The target was a DNA-binding response regulator of the OmpR family from Alphaproteobacteria.

Target sequence: MTHALIIDDNMIFSHSVQKRLEGIGFRSFDKTWTEAQALTAADRRNPDLIVIGDDVEEGSALRAAQAITEKVPVPVLMVTADPIRAKLAIEDQGTVKGPFLLNQIEEAVKQARHVSPRSLDE

Starting minibinder sequence: SSAFDEEFSEEERKAIRLLFGSEKNFERLRREVEKMPDEEFSDFAEDMIERLERLKEDYRDNPVAVALAQRLIEGFKKRLAQ

Predicted structure:
């Protein structure tokens, strides 16, 4: 129920995302820095939330999130230090919400959990 | 002056790309860790050690990747002890 998959090759930023999510009740995390790691992690344990960074090589986090959500429909949020850069990465994807600055992630997750059936099963 | 500063063989560079996605990501990690305040470093390093131990398990059939991950774990532990 409270498992998050974070896909971002910036290990510092990824850690900051985890700390924010811990503050709102997420208990476990897969922090992954590559597309391959993300796919492997999702195969082992379905996430309740996917968070992608905007600084991942050529959209590899987005590709991984898309592949995972084809099998397990879960919310996908993009988090960024730079909203302009995130806009260039996700404008045509529709199902990814964001970009969000780090200090906005708590509200974004709250709204995503409100809609997700898996969040209701807690 | 630690595993972060050492020259890497071609096999080790491949392991870096496998574990971290690119050599650029690894260099970013090195630079950001150097600048990190002590409070932030302790929490980050403990989490990184846990992640690197998991990566050792995931890549247990790749002894170069396992050895590299272990060197980094030891580097984090050494700095935590300071």
């Amino acid at each position: 129920m409270t498992h998050a998959l974070i896909i971002d090759d910036n290990m510092i930023f990824s850690h900051s995302v985890q700390k924010r999510l811990e503050g709102i009740g997420f208990r476990s995390f897969d922090k992954t820095w590559t597309e391959a790691q993300a796919l492997t992690a999702a195969d082992r344990r379905n996430p309740d939330l996917i968070v992608i960074g905007d600084d991942v090589e050529e959209g590899s986090a987005l590709r991984a999130a898309q592949a995972i959500t084809e099998k397990v429909p879960v919310p996908v949020l993009m988090v960024t230090a730079d909203p302009i850069r995130a806009k260039l990465a996700i404008e045509d994807q529709g199902t990814v919400k964001g970009p969000f600055l780090l200090n906005q992630i708590e509200e974004a997750v709250k709204q995503a959990r409100h809609v997700s059936p898996r969040s209701l099963d807690e | 002056s630690s595993a972060f500063d050492e020259e890497f063989s071609e096999e080790e560079r491949k392991a870096i790309r496998l574990l971290f996605g690119s050599e650029k990501n690894f260099e970013r990690l090195r630079r950001e860790v150097e600048k990190m305040p002590d409070e932030e470093f302790s929490d980050f390093a403990e989490d990184m050690i846990e992640r690197l131990e998991r990566l050792k398990e995931d890549y247990r059939d790749n002894p170069v990747a396992v050895a590299l991950a272990q060197r980094l774990i030891e580097g984090f532990k050494k700095r935590l002890a300071q």

All structures and effects of mutations were inferred by computation, not measured.

## Mutant 1

The first mutant combined R28K, F44H, D47H and L55Y. In the starting binder, Arg28 met target Asn10 and Asp55, Phe44 covered target Met11, Ile12 and His15, Asp47 met target His15 and Lys31, and Leu55 lay against target Trp33 and Gln37.

The predicted consequence was much weaker binding. The binder could not be placed reliably, and no single mutation could be blamed.

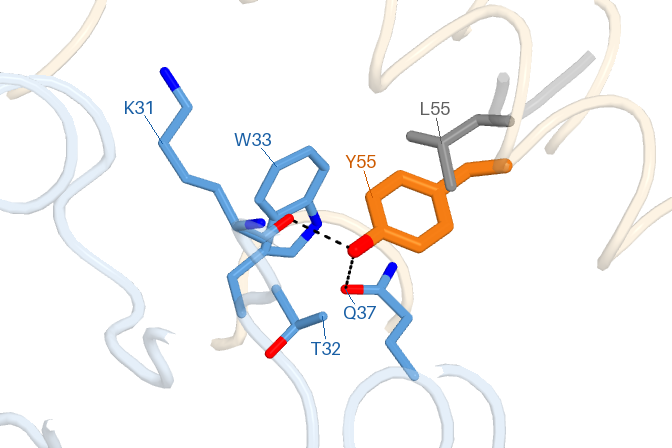
L55Y is shown with target Lys31, Trp33 and Gln37, with the old side chain gray, the new one orange and target residues blue. In every panel, a dashed line is a polar contact in that particular model; some don't hold up in repeat predictions, and the text doesn't count them.

## Mutant 2

S22D, R28M, M36R and M48L were made in the starting design. Binder Ser22 had no consistent partner, Arg28 paired with target Asp55, Met36 grazed target Ile12, and Met48 rested on target Met11 and Trp33.

The set seemed to hurt predicted binding badly. No dependable complex emerged, though losing the Arg28 charge or the flexibility of Met48 may have contributed.

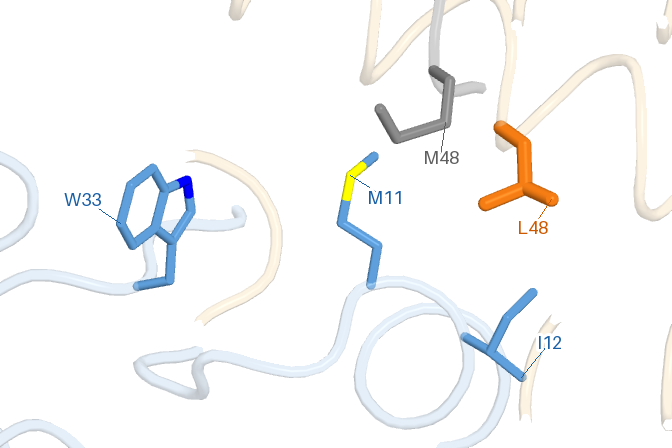
M48L is shown with target Met11, Ile12 and Trp33.

## Mutant 3

D43E and L55S altered the binder's fourth helix. Asp43 had formed a hydrogen bond to target His15 and a salt bridge to target Lys19, while Leu55 had touched target Trp33 and Gln37.

In summary, the prediction was a setback. Glu43 kept only the salt bridge, and Ser55 merely brushed target Trp33. Binder Leu19 also lost its backbone hydrogen bond to target Gln37, and binder Phe20 left target Trp33, suggesting that this end of the interface had loosened.

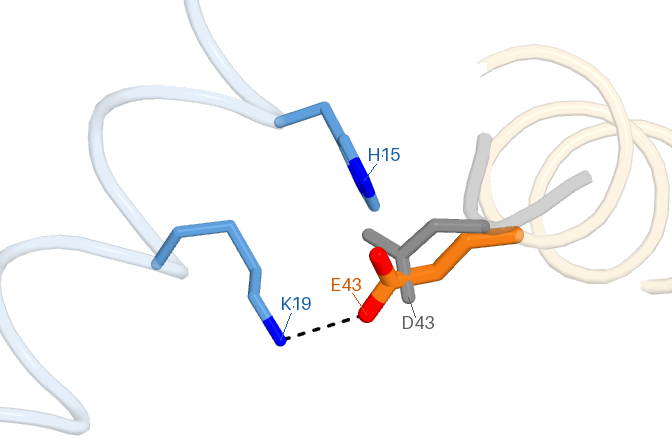
D43E is shown with target His15 and Lys19.

## Mutant 4

F20N replaced a ring on the binder's second helix that lay against target Met11 and Trp33.

The call was that predicted binding fell sharply. No reliable binding arrangement remained, probably because a small polar amide could not substitute for a phenyl ring against these hydrophobic side chains.

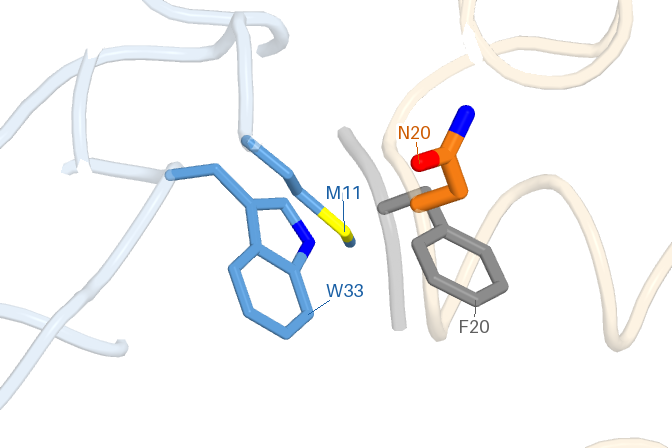
F20N is shown with target Met11 and Trp33.

## Mutant 5

F44L changed the binder phenylalanine that spanned target Met11, Ile12 and His15.

As a consequence, modelled binding worsened. Leu44 reached only His15. Hydrophobicity alone was apparently insufficient, and covering this face of the target helix seemed to require the breadth of the ring.

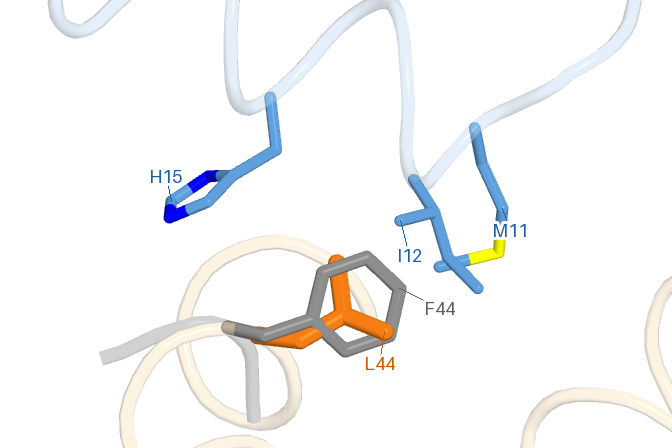
F44L is shown with target Met11, Ile12 and His15.

## Mutant 6

N25Y was paired with D47E. Binder Asn25 had hydrogen-bonded to target Asp9, and binder Asp47 had leaned on target His15 while pairing with target Lys31.

The pair appeared very harmful to predicted binding. Both side chains grew, so crowding was plausible, but there was no trustworthy complex in which to check.

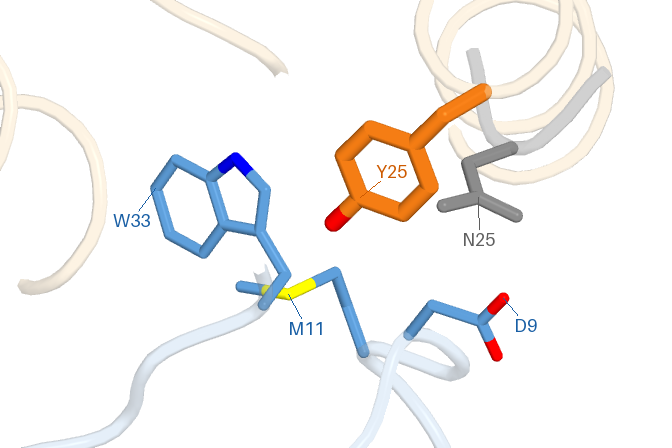
N25Y is shown with target Asp9, Met11 and Trp33.

## Mutant 7

E32I replaced a glutamate on the binder's third helix that rested against target Ile12.

The computed result amounted to a large setback, and the binder's placement became uncertain. Pairing two isoleucines might have looked attractive, but the position perhaps needed a polar tip or an unbranched stem.

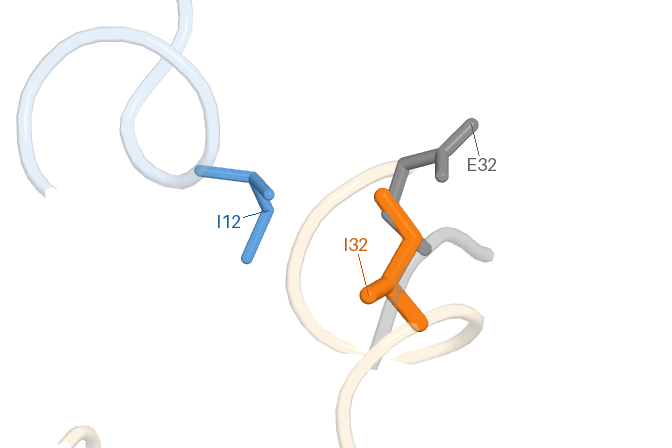
E32I is shown with target Ile12.

## Mutant 8

D47S and R51T shortened side chains one turn apart on the binder's fourth helix. Asp47 had contacted target His15 and Lys31, while Arg51 had lain on target Trp33 and hydrogen-bonded to the backbone of target Lys31.

Here the call was a large rise in predicted binding, and this mutant displaced the starting design as the incumbent. Ser47 hydrogen-bonded to Lys31, Thr51 stayed on Trp33, and binder Arg54 gained a salt bridge to target Asp30 and contact with target Arg44. Removing a long cation near Lys31 may have eased the fit, although neither mutation was tested alone.

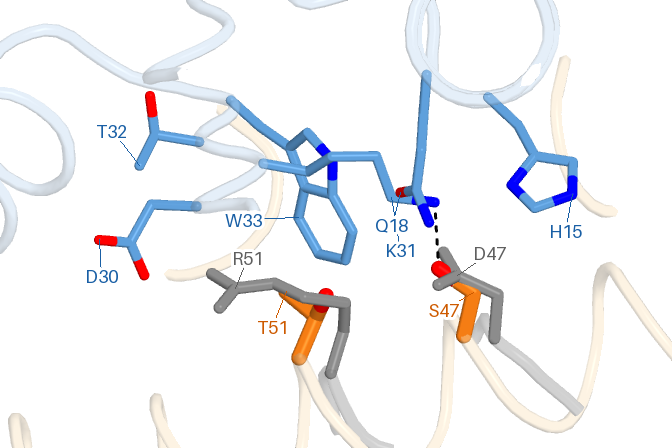
R51T and D47S are shown with target His15, Gln18, Asp30, Lys31 and Trp33.

## Mutant 9

F20G, L29Y, R54Y and L55F were added to the new incumbent. Binder Phe20 had touched target Met11 and Trp33, Leu29 target Met11, Arg54 target Asp30 and Arg44, and Leu55 target Trp33 and Gln37.

Their joint consequence was far poorer predicted binding, with no credible docked structure. Given the result of F20N, removing the Phe20 ring might have been enough by itself.

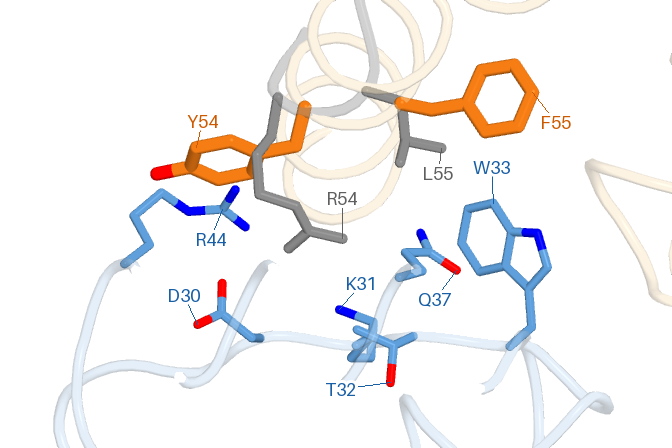
R54Y and L55F are shown with target Asp30, Trp33, Gln37 and Arg44.

## Mutant 10

T51V exchanged a hydroxyl for a methyl group in the binder residue resting on target Trp33.

The change seemed to help predicted binding and was kept in the incumbent. Val51 touched both Lys31 and Trp33 of the target, although binder Arg54 lost its salt bridge to target Asp30. Because valine and threonine are nearly the same shape, the gain probably reflected a better nonpolar match to the indole ring and the lysine's hydrocarbon stem.

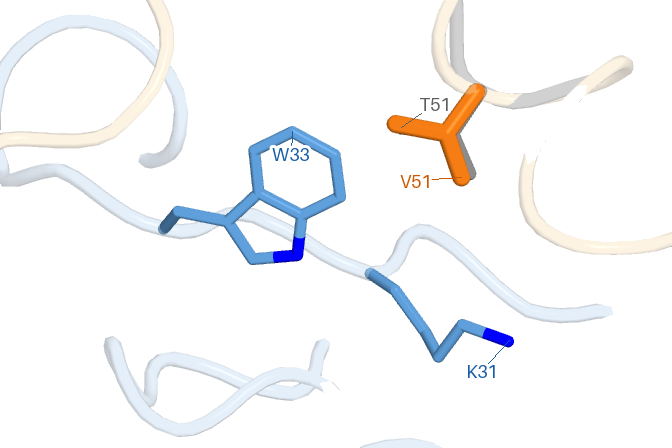
T51V is shown with target Lys31 and Trp33.

## Mutant 11

L18E, E32Q, S47D and R54Q came together. Binder Leu18 had skimmed target Thr34 and Gln37, Glu32 had touched target Ile12, Ser47 had bonded to target Lys31, and Arg54 had pressed against the like-charged target Arg44.

Overall this was a predicted improvement, and it became the incumbent. Glu18 remained peripheral, Gln32 added a hydrogen bond to target Asn10, and Gln54 met Arg44 without charge repulsion. The restored Asp47 now hydrogen-bonded to target His15 and Gln18 and paired with target Lys19, despite lying near target Glu22. Binder Tyr59 also gained a hydrogen bond to target Gln37. These polar gains may have outweighed some lost packing on target Met11 and Trp33, but the credit could not be divided.

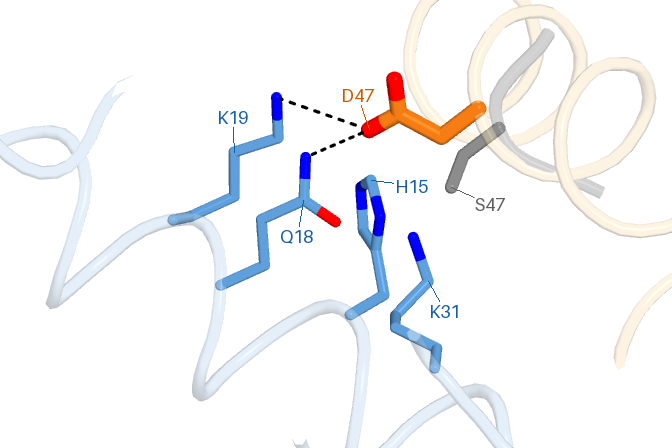
S47D is shown with target His15, Gln18, Lys19 and Lys31.

## Mutant 12

D58N neutralized the binder aspartate that formed a salt bridge with target Arg44.

The verdict was a steep drop in predicted binding. Asn58 only grazed target Thr40, binder Gln54 left target Arg44, and binder Tyr59 left target Gln37. Since the side chain hardly changed in size, its charge had probably anchored this end of the helix.

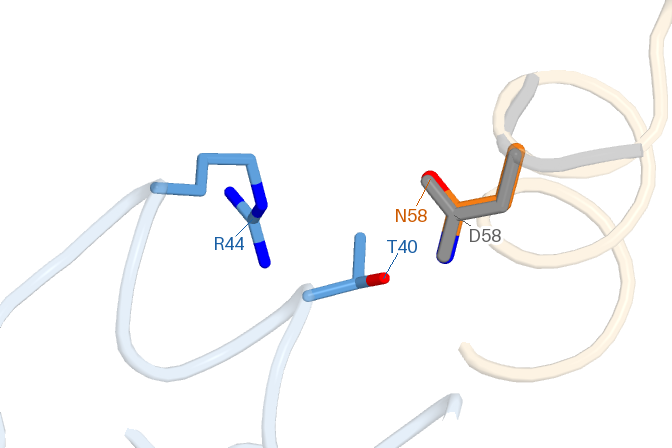
D58N is shown with target Thr40 and Arg44.

## Mutant 13

Q32I was combined with E50R. Binder Gln32 had bonded to target Asn10 and touched target Ile12, whereas binder Glu50 had no lasting contact.

The effect was much worse modelled binding. Ile32 kept the Ile12 contact but lost the hydrogen bond, and Arg50 found no partner. The earlier E32I result pointed to the isoleucine, though the charge reversal could also have mattered.

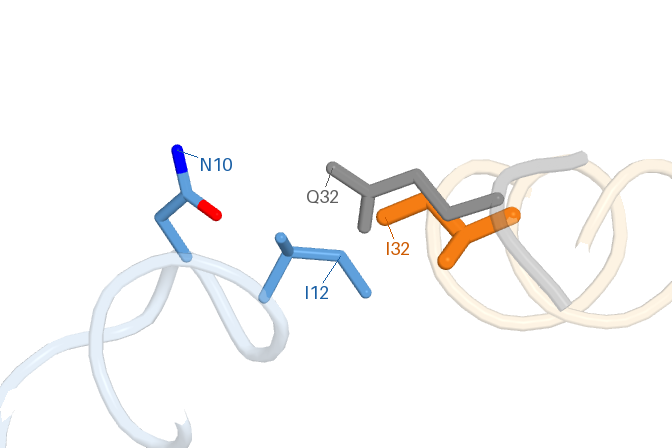
Q32I is shown with target Asn10 and Ile12.

## Mutant 14

This mutant carried L19M, F20W, K24R and Y59W. In the incumbent, Tyr59 and the Leu19 backbone hydrogen-bonded to target Gln37, Phe20 lay on target Trp33, and Lys24 had no regular partner.

The combination appeared to damage predicted binding severely. Trp20 stayed on Trp33 and Arg24 remained unengaged, but the Met19 backbone bond switched to Trp33 and Trp59 made no stable contact. Binder Leu55 also left Gln37, so disengagement from that target residue was a likely cause.

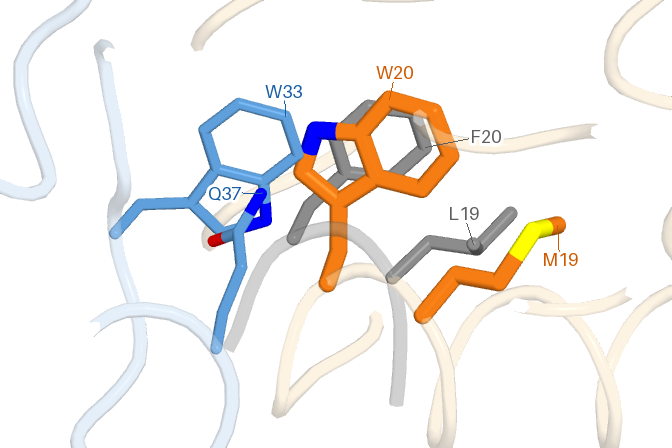
L19M and F20W are shown with target Trp33 and Gln37.

## Mutant 15

Q32I was now made alone, replacing the binder amide that contacted target Asn10 and Ile12.

In sum, it was a large predicted setback even without E50R. Ile32 still touched Ile12 but could not hydrogen-bond to Asn10, and binder Arg28 lost contacts with target Asn10 and the Asp9 backbone. Renewed packing on target Met11 did not compensate. As with E32I, a polar, flexible side chain seemed better suited beside this target loop.

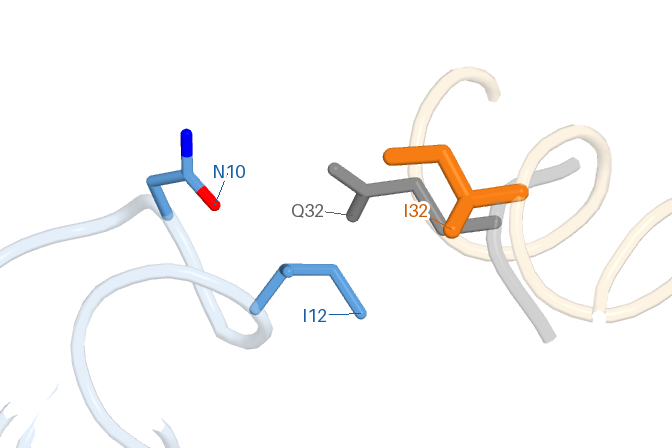
Q32I is shown with target Asn10 and Ile12.

## Mutant 16

E18L and L55F were made together. Binder Glu18 had lightly touched target Thr34 and Gln37, and binder Leu55 had rested on Gln37.

The call was a large fall in predicted binding. Leu18 remained marginal, while Phe55 kept Gln37 and added target Trp33. These contacts did not explain the loss.

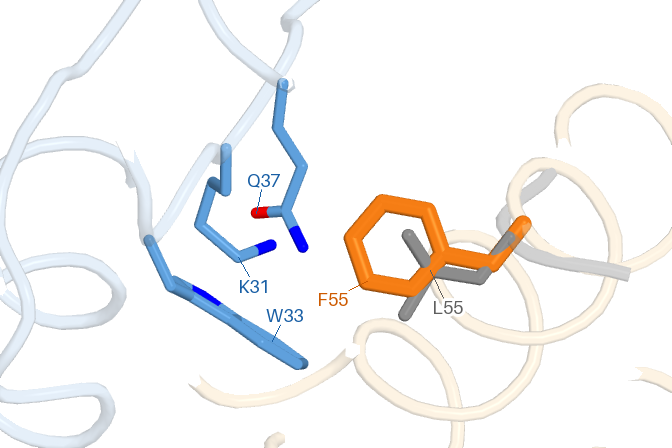
L55F is shown with target Lys31, Trp33 and Gln37.

## The resulting design

Mutant 11 was the best design, with a confidently modelled interface and far better predicted binding than the start. Its net mutations were L18E, E32Q, R51V and R54Q.

Final sequence: SSAFDEEFSEEERKAIRELFGSEKNFERLRRQVEKMPDEEFSDFAEDMIEVLEQLKEDYRDNPVAVALAQRLIEGFKKRLAQ

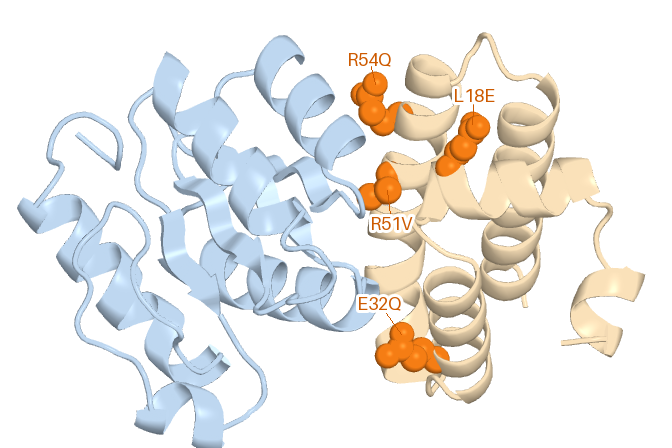
The final complex is shown with the target pale blue, the binder pale orange and side chains that differ from the start as orange spheres.

The predictions favored a hydrophobic center, with binder Phe44 across target Met11, Ile12 and His15, and binder Phe20, Met48 and a small nonpolar Val51 around target Trp33. At the edges they favored polar partners, most clearly an acid at binder position 58 for target Arg44 and a polar residue such as Gln32 beside target Asn10. Less directly supported were binder Asp43 and Asp47 facing target His15 and Lys19, Arg28 facing target Asp9, a neutral Gln54 beside target Arg44, and Leu55, Tyr59 and the Leu19 backbone around target Gln37.

The predictions disfavored removing the ring of Phe20 or Phe44, neutralizing Asp58, or placing isoleucine at binder position 32. Every replacement of binder Leu55 also fared worse, though always alongside other mutations.